# Substitutions in a minibinder against a Vibrio breoganii SOS response-associated peptidase

The site on the SOS response-associated peptidase of Vibrio breoganii poses a problem of mixed chemistry. Aromatic and aliphatic side chains lie among serines and charged residues, so a binder must cover nonpolar surface while accommodating the polar groups beside it. All structures and outcomes described here are computed predictions, and none has been measured.

Target sequence: MCGRLNITDDPLAQWISDSLGLEFHPATNHDVRPTQSVAVISSAQSHLLQQQMQWGVQPEWSKQLIINARSETIESKPTFREAFNHNRIIVPCSGWYEWVTTESGKQKFQFNPVKSSQGFLMAGLAMGNGRFVTLTTEPNNEYASYRFIR

Starting binder, 91 residues: MSKKEKIGEIFIEFLYAVFKMNKGDISNVEPKFGFSKDGKIRLFVKDRKGKIEEYDLLEFIANQIKVLKKKKNTLLVAILEALYKKLKKLQ

A model of the two together, with the target as the first chain:
Amino acid sequence: MCGRLNITDDPLAQWISDSLGLEFHPATNHDVRPTQSVAVISSAQSHLLQQQMQWGVQPEWSKQLIINARSETIESKPTFREAFNHNRIIVPCSGWYEWVTTESGKQKFQFNPVKSSQGFLMAGLAMGNGRFVTLTTEPNNEYASYRFIR
Amino acid sequence: MSKKEKIGEIFIEFLYAVFKMNKGDISNVEPKFGFSKDGKIRLFVKDRKGKIEEYDLLEFIANQIKVLKKKKNTLLVAILEALYKKLKKLQ
């Protein structure tokens, strides 16, 4: 489960700006944590824009901050279902961190996308009040993959 | 690598990131891209059986946009339309 990101404006800003034709200016933060502000990309009336959103939401039915949404949450919670249908975003990222238990204890490892020098994209949901969650359906080896339609 | 090819690779890496984010079937084969003599960008994908399939890249993206419009995924439609315009200018 990803709860820590690396966002580095070079080369991320130029890659996104060039590819999408918008000025994208993420702040460099090598250790993005839940509750912190993150540059995201949303759409309004068929055009793309950068927004600043805080990572995580705590709805009234939850005692804990929710930083990611799984399919059962989306299916069972009307607020998440509405966001999935109407308020999708993407979060351009450079890498992420995981803690791995080894014989010498927990060690922090920095992970980067394989075969990409530019970065990667996380899918997310804008949840209102300037907050977002990431979308996750399966662990670690379930990044988006190609589907070709003939 | 030419300047045009370097710029094309940046856009194609973004397209790859979009498809990788949006889960699909082809997970063990990296797509390849090239320019044909007439300046069009070709997409080459190797399936799990080792067969290489070739597509016109802009036509492939246009078809994805049609599917996403039917699914009412307005964010990905906007993203792919913006990328389509960039790739078309490169050709």

Initially, binder helix 1 lies against target Trp15, Ser19 and Leu121, while helix 3 meets target Leu20, Leu48 and Arg88. Each mutant is made from the parent, meaning the best binder so far.

## 1. p.Tyr16Lys + p.Lys23Tyr

Judged against the starting binder, p.Tyr16Lys + p.Lys23Tyr confers improved predicted binding. In helix 1, position 16 gives up a marginal contact with target Tyr146. Position 23 trades a light touch on target Ser145 for similar ones on Asn140 and Tyr143, and the pose shifts. These faint contacts do not explain the gain or assign it to either substitution. The mutant becomes the parent.

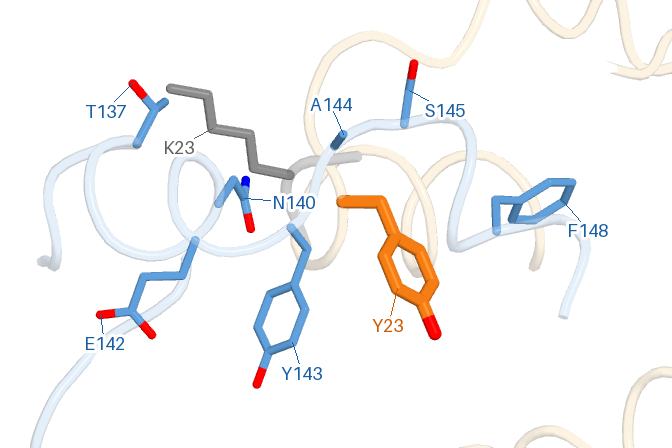
Binder p.Lys23Tyr is shown with the old side chain gray, the new one orange, and target residues including Asn140, Tyr143 and Ser145 blue. In every panel, a dashed line is a polar contact in that particular model; the text follows the consensus of the predictions, so the two can differ.

## 2. p.Ile26Val + p.Lys46Phe

The p.Ile26Val + p.Lys46Phe mutant, set against the parent, is predicted to be a much weaker binder. Neither loop position 26 nor position 46 in strand 2 holds a lasting target contact, before or after. The binder nevertheless moves, so that its Phe11 leaves target Asp18 and its Leu83 reaches target Leu20. An indirect effect through the binder's fold is possible.

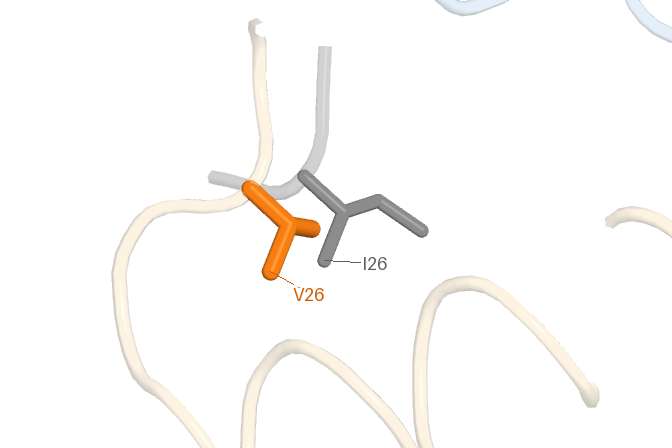
Binder p.Ile26Val is shown with the old binder laid onto the new pose and no target residue near enough to draw.

## 3. p.Val45Ile + p.Arg48Lys

In comparison to the parent, the binder carrying p.Val45Ile + p.Arg48Lys shows a large loss of predicted affinity. These strand 2 and loop positions engage the target in neither version. In the altered pose, binder Met21 and Thr74 gain hydrogen bonds to target Arg88 and Ser43, but binder Phe11 and Ala17 lose target Asp18 and Trp15. Even conservative changes may thus disturb the seating of helix 1.

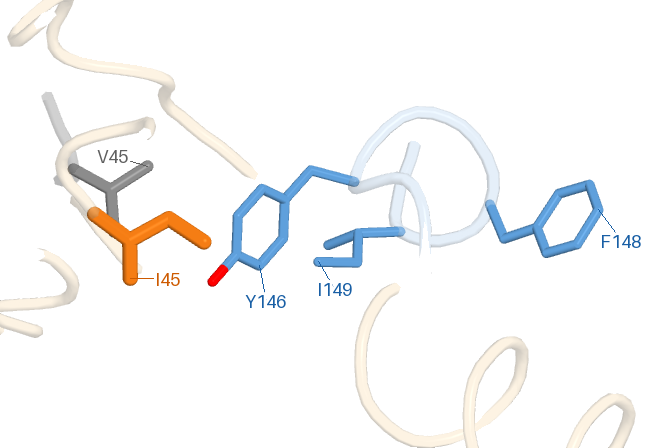
Binder p.Val45Ile is shown with target Tyr146, Phe148 and Ile149.

## 4. p.Ala78Leu

As a variant of the parent, p.Ala78Leu is predicted to be a stronger binder. Ala78 in binder helix 3 reaches only target Leu48, whereas leucine also lies against target Ser46 and His47. The longer nonpolar side chain probably covers surface that a methyl group leaves open. This mutant becomes the parent.

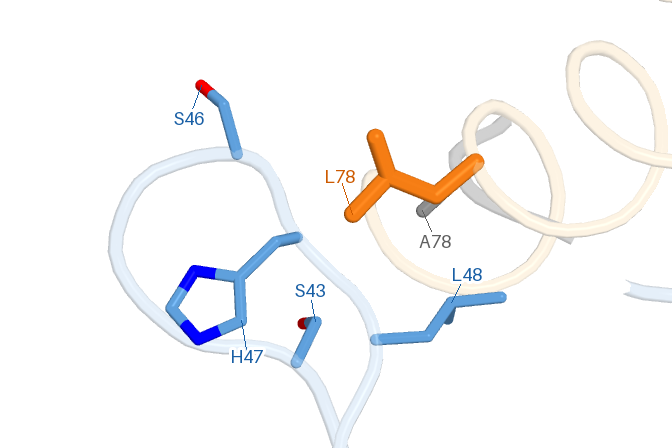
Binder p.Ala78Leu is shown with target Ser43, Ser46, His47 and Leu48.

## 5. p.Val45Leu + p.Leu75Asn

Judged against the parent, p.Val45Leu + p.Leu75Asn confers greatly diminished predicted binding. Binder Leu75 in helix 3 rests against target Ser42, Arg88 and Ile89. Asparagine instead forms hydrogen bonds with target Ser42, Ser43 and the Arg88 backbone, which may not repay the lost nonpolar packing. Position 45 also loses a faint contact with target Phe148, and the pose shifts, so the blame cannot be apportioned.

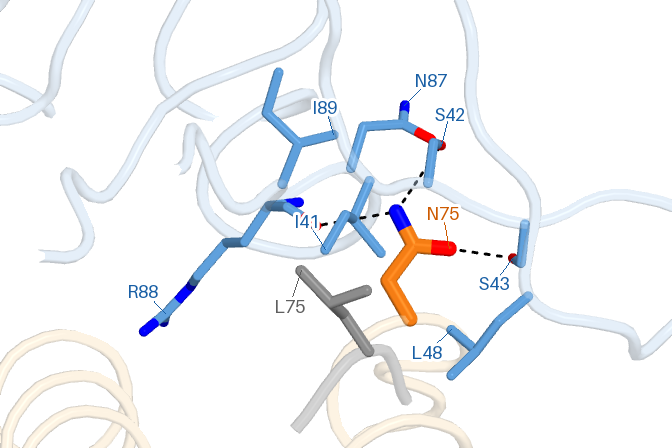
Binder p.Leu75Asn is shown with target residues including Ser42, Ser43, Arg88 and Ile89.

## 6. p.Glu13Lys + p.Lys86Arg

The p.Glu13Lys + p.Lys86Arg mutant, set against the parent, is modelled as a roughly equivalent binder. Position 13 in helix 1 still grazes target Trp15 and Gln118 despite its reversed charge. In helix 3, arginine replaces loose contacts along target Ser17 to Gly21 with a hydrogen bond to the Asp18 backbone. Both positions seem peripheral, and the parent is retained.

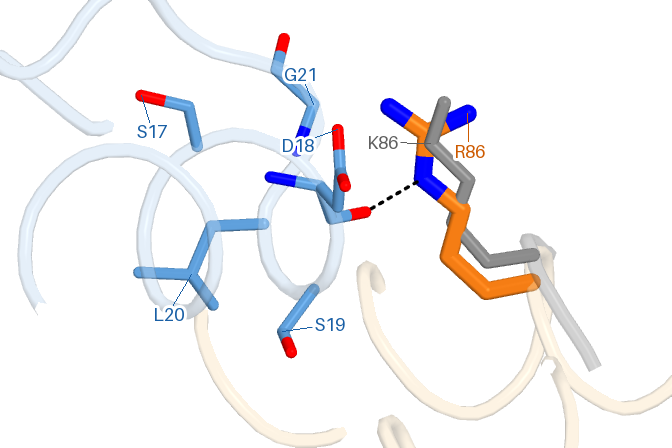
Binder p.Lys86Arg is shown with target Ser17 through Gly21.

## 7. p.Met21Ile + p.Leu75Ile

In comparison to the parent, the binder carrying p.Met21Ile + p.Leu75Ile shows essentially no change in predicted affinity. Ile21 in binder helix 1 keeps methionine's contacts with target Ile90, Leu121, Met122 and Ala123. Binder Ile75 keeps target Ser42 and Arg88, exchanging Ile89 for Ile41 and Ser43. Similar size and nonpolar character apparently suffice, though neither substitution is carried forward.

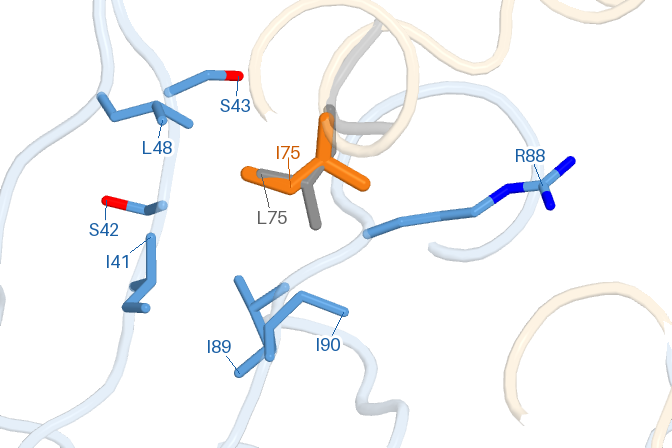
Binder p.Leu75Ile is shown with target residues including Ile41, Ser42, Ser43 and Arg88.

## 8. p.Phe19Met + p.Asn28Arg

As a variant of the parent, p.Phe19Met + p.Asn28Arg is expected to bind about equally well. Methionine in helix 1 preserves the contact with target Phe148, suggesting that an aromatic ring is dispensable there. Loop position 28 gives up only a glancing contact with target Ser145. The parent stands.

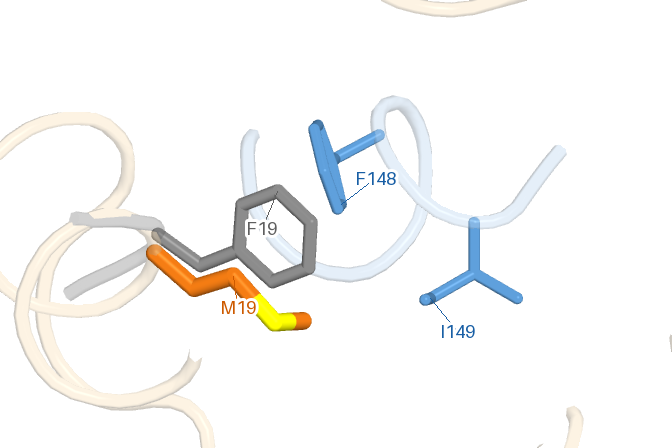
Binder p.Phe19Met is shown with target Phe148 and Ile149.

## 9. p.Ile10Thr + p.Ala82Thr

Judged against the parent, p.Ile10Thr + p.Ala82Thr confers sharply diminished computed binding. Ile10 in binder helix 1 lies against target Asp18 and hydrogen-bonds through its backbone to target Trp15, whereas threonine only skims this region. Position 82 in helix 3 keeps its contact with target Leu20. Loosening at position 10 is a plausible cause, but a hydroxyl beside that leucine could also be costly.

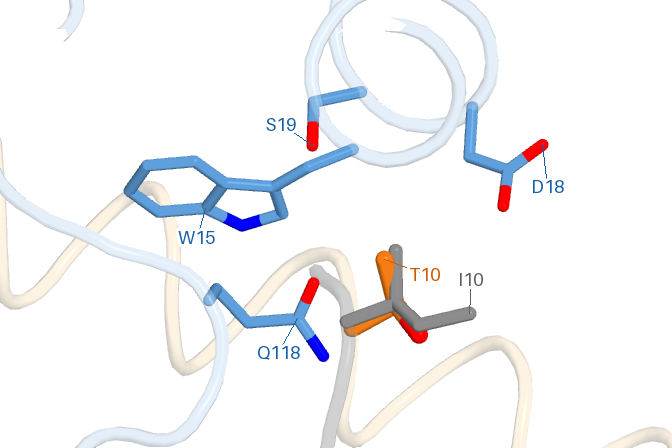
Binder p.Ile10Thr is shown with target Trp15, Asp18, Ser19 and Gln118.

## 10. p.Phe14Ile + p.Asp47Arg

The p.Phe14Ile + p.Asp47Arg mutant, set against the parent, is predicted to be a far weaker binder. Phe14 in binder helix 1 spans target Trp15, Ile16, Ser19, Leu20 and Leu121. Isoleucine misses target Ile16, and binder Phe11, Ala17 and Met21 shed contacts as the pose moves. The shorter, branched side chain may fit poorly, although the charge reversal in strand 2, which removes a slight contact with target Ile149, could contribute.

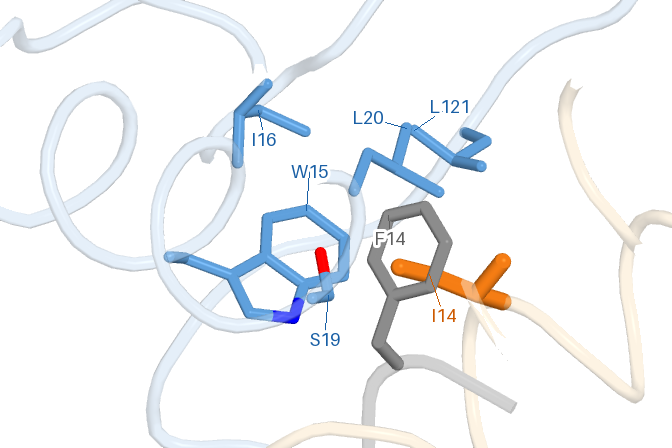
Binder p.Phe14Ile is shown with target Trp15, Ile16, Ser19, Leu20 and Leu121.

## 11. p.Glu13Ala + p.Ala17Val

In comparison to the parent, the binder carrying p.Glu13Ala + p.Ala17Val shows a large loss of modelled affinity. In helix 1, Ala13 settles against target Trp15 and Leu121, while position 17 leaves target Trp15 for Ile90. The repositioned binder loses its Ile10 backbone hydrogen bond and its Phe11 contact with target Asp18. Added bulk at position 17 may displace the helix, but this pair cannot establish that.

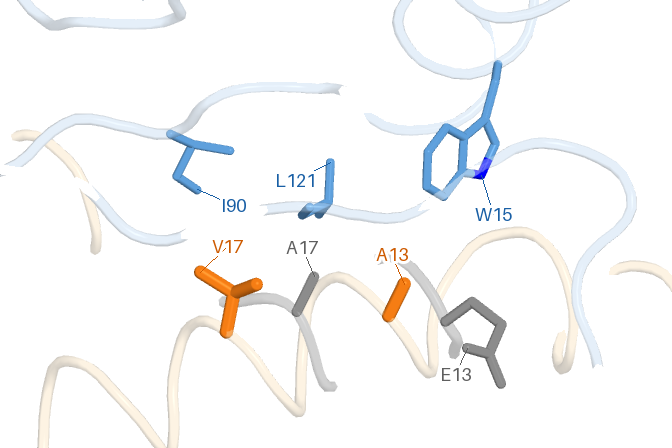
Binder p.Glu13Ala + p.Ala17Val is shown with target Trp15, Ile90 and Leu121, the old binder laid onto the new pose.

## 12. p.Glu13Asp + p.Phe14Met

As a variant of the parent, p.Glu13Asp + p.Phe14Met is predicted to be about as effective a binder. Methionine keeps all of phenylalanine's partners, including target Ile16, perhaps because it reaches farther than isoleucine. Binder Asp13 engages target Trp15, Ser117 and Gln118, hydrogen-bonding to the Gln118 backbone. A change of pose adds contacts with target Tyr143 but breaks the backbone hydrogen bond of binder Ile10. Gains and losses may cancel, and the parent is kept.

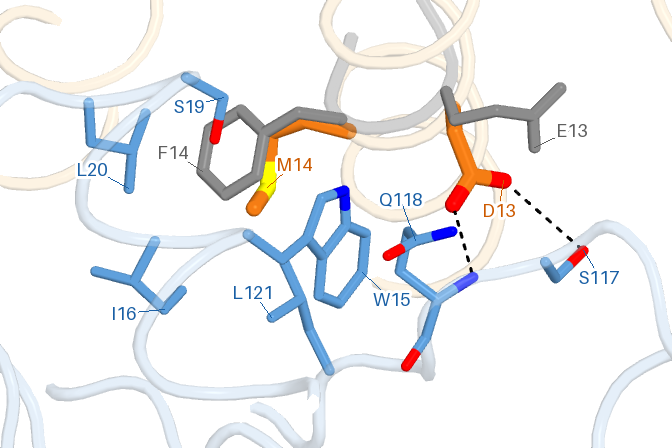
Binder p.Glu13Asp + p.Phe14Met is shown with target residues including Trp15, Ile16, Gln118 and Leu121.

## 13. p.Met21Phe

Judged against the parent, p.Met21Phe confers diminished predicted binding. The ring keeps target Ala123 but abandons Ile90, Leu121 and Met122 for Arg88 and Leu135. The binder shifts, separating its Phe11 from target Asp18 and its Ala17 from target Trp15. Because isoleucine preserves the original contacts, phenylalanine is probably too bulky or rigid for this space.

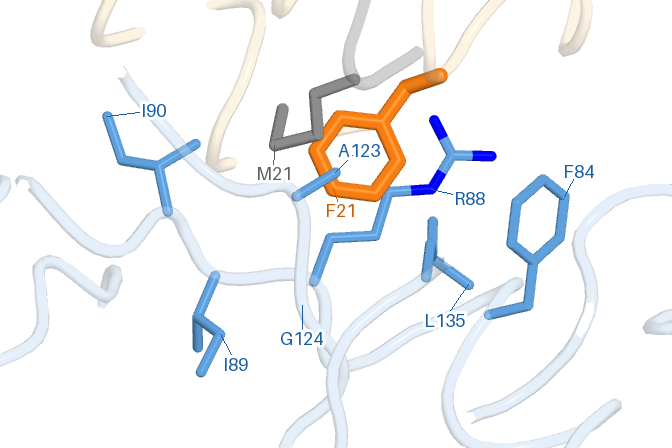
Binder p.Met21Phe is shown with target residues including Arg88, Ile90, Ala123 and Leu135, the old binder laid onto the new pose.

## 14. p.Lys86Arg

The p.Lys86Arg mutant, set against the parent, is predicted to be a nearly equivalent binder. Where lysine only brushes the surface, arginine again hydrogen-bonds to the backbone of target Asp18 and also meets target Gly21. Competition from water may cancel the value of this bond. The substitution is not adopted.

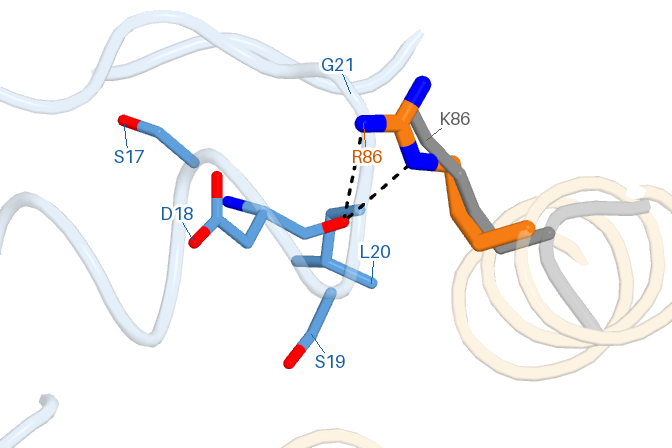
Binder p.Lys86Arg is shown with target Ser17, Asp18, Ser19, Leu20 and Gly21.

## 15. p.Ala17Val

In comparison to the parent, the binder carrying p.Ala17Val shows a large loss of predicted affinity. Alanine fits against target Trp15 and Leu121, while valine keeps Leu121 but exchanges Trp15 for Ile90 and Ala123. In the new pose, binder Phe11 loses target Asp18, and binder Met21 loses target Leu121 and Met122. Valine alone thus suffices for a loss like that of mutant 11, probably by crowding a close approach to the target.

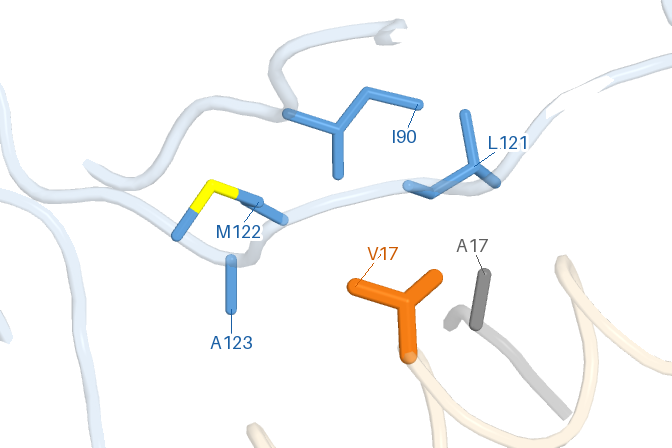
Binder p.Ala17Val is shown with target Ile90, Leu121, Met122 and Ala123, the old binder laid onto the new pose.

## The resulting binder and the preferences of the site

The best design by predicted binding is mutant 4, which carries p.Tyr16Lys + p.Lys23Tyr + p.Ala78Leu and has a confidently modelled interface.

Final sequence: MSKKEKIGEIFIEFLKAVFKMNYGDISNVEPKFGFSKDGKIRLFVKDRKGKIEEYDLLEFIANQIKVLKKKKNTLLVLILEALYKKLKKLQ

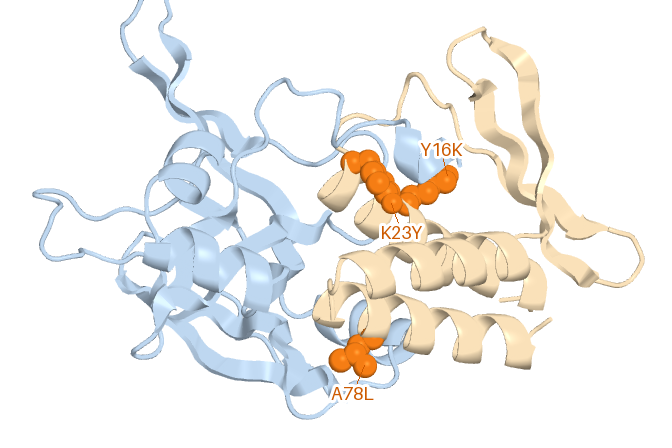
The whole complex is shown with the target pale blue, the binder pale orange, and the side chains of p.Tyr16Lys + p.Lys23Tyr + p.Ala78Leu as orange spheres.

The predictions favor a closely fitted nonpolar face on binder helix 1, covering target Trp15, Leu20, Ile90 and Leu121. They support alanine at binder position 17, phenylalanine or methionine at 14, methionine or isoleucine at 21, and keeping Ile10 and Phe11. On helix 3 they favor leucine at 78, reaching target Ser46 to Leu48, and leucine or isoleucine at 75. Binder Phe19, Tyr23, Val29 and Phe60 surround target Phe148, with methionine tolerated at 19. Binder positions 13 and 86 accept other charged side chains without predicted gain.

The clearest substitutions to avoid are valine at 17 and phenylalanine at 21. Paired mutants also caution, less specifically, against polar residues at 10, 75 and 82, isoleucine at 14, and changes in and around strand 2. Most mutants predicted to bind more weakly shift the pose and part binder Phe11 from target Asp18, often despite new hydrogen bonds, so the predictions favor extending nonpolar contact while keeping helix 1 seated.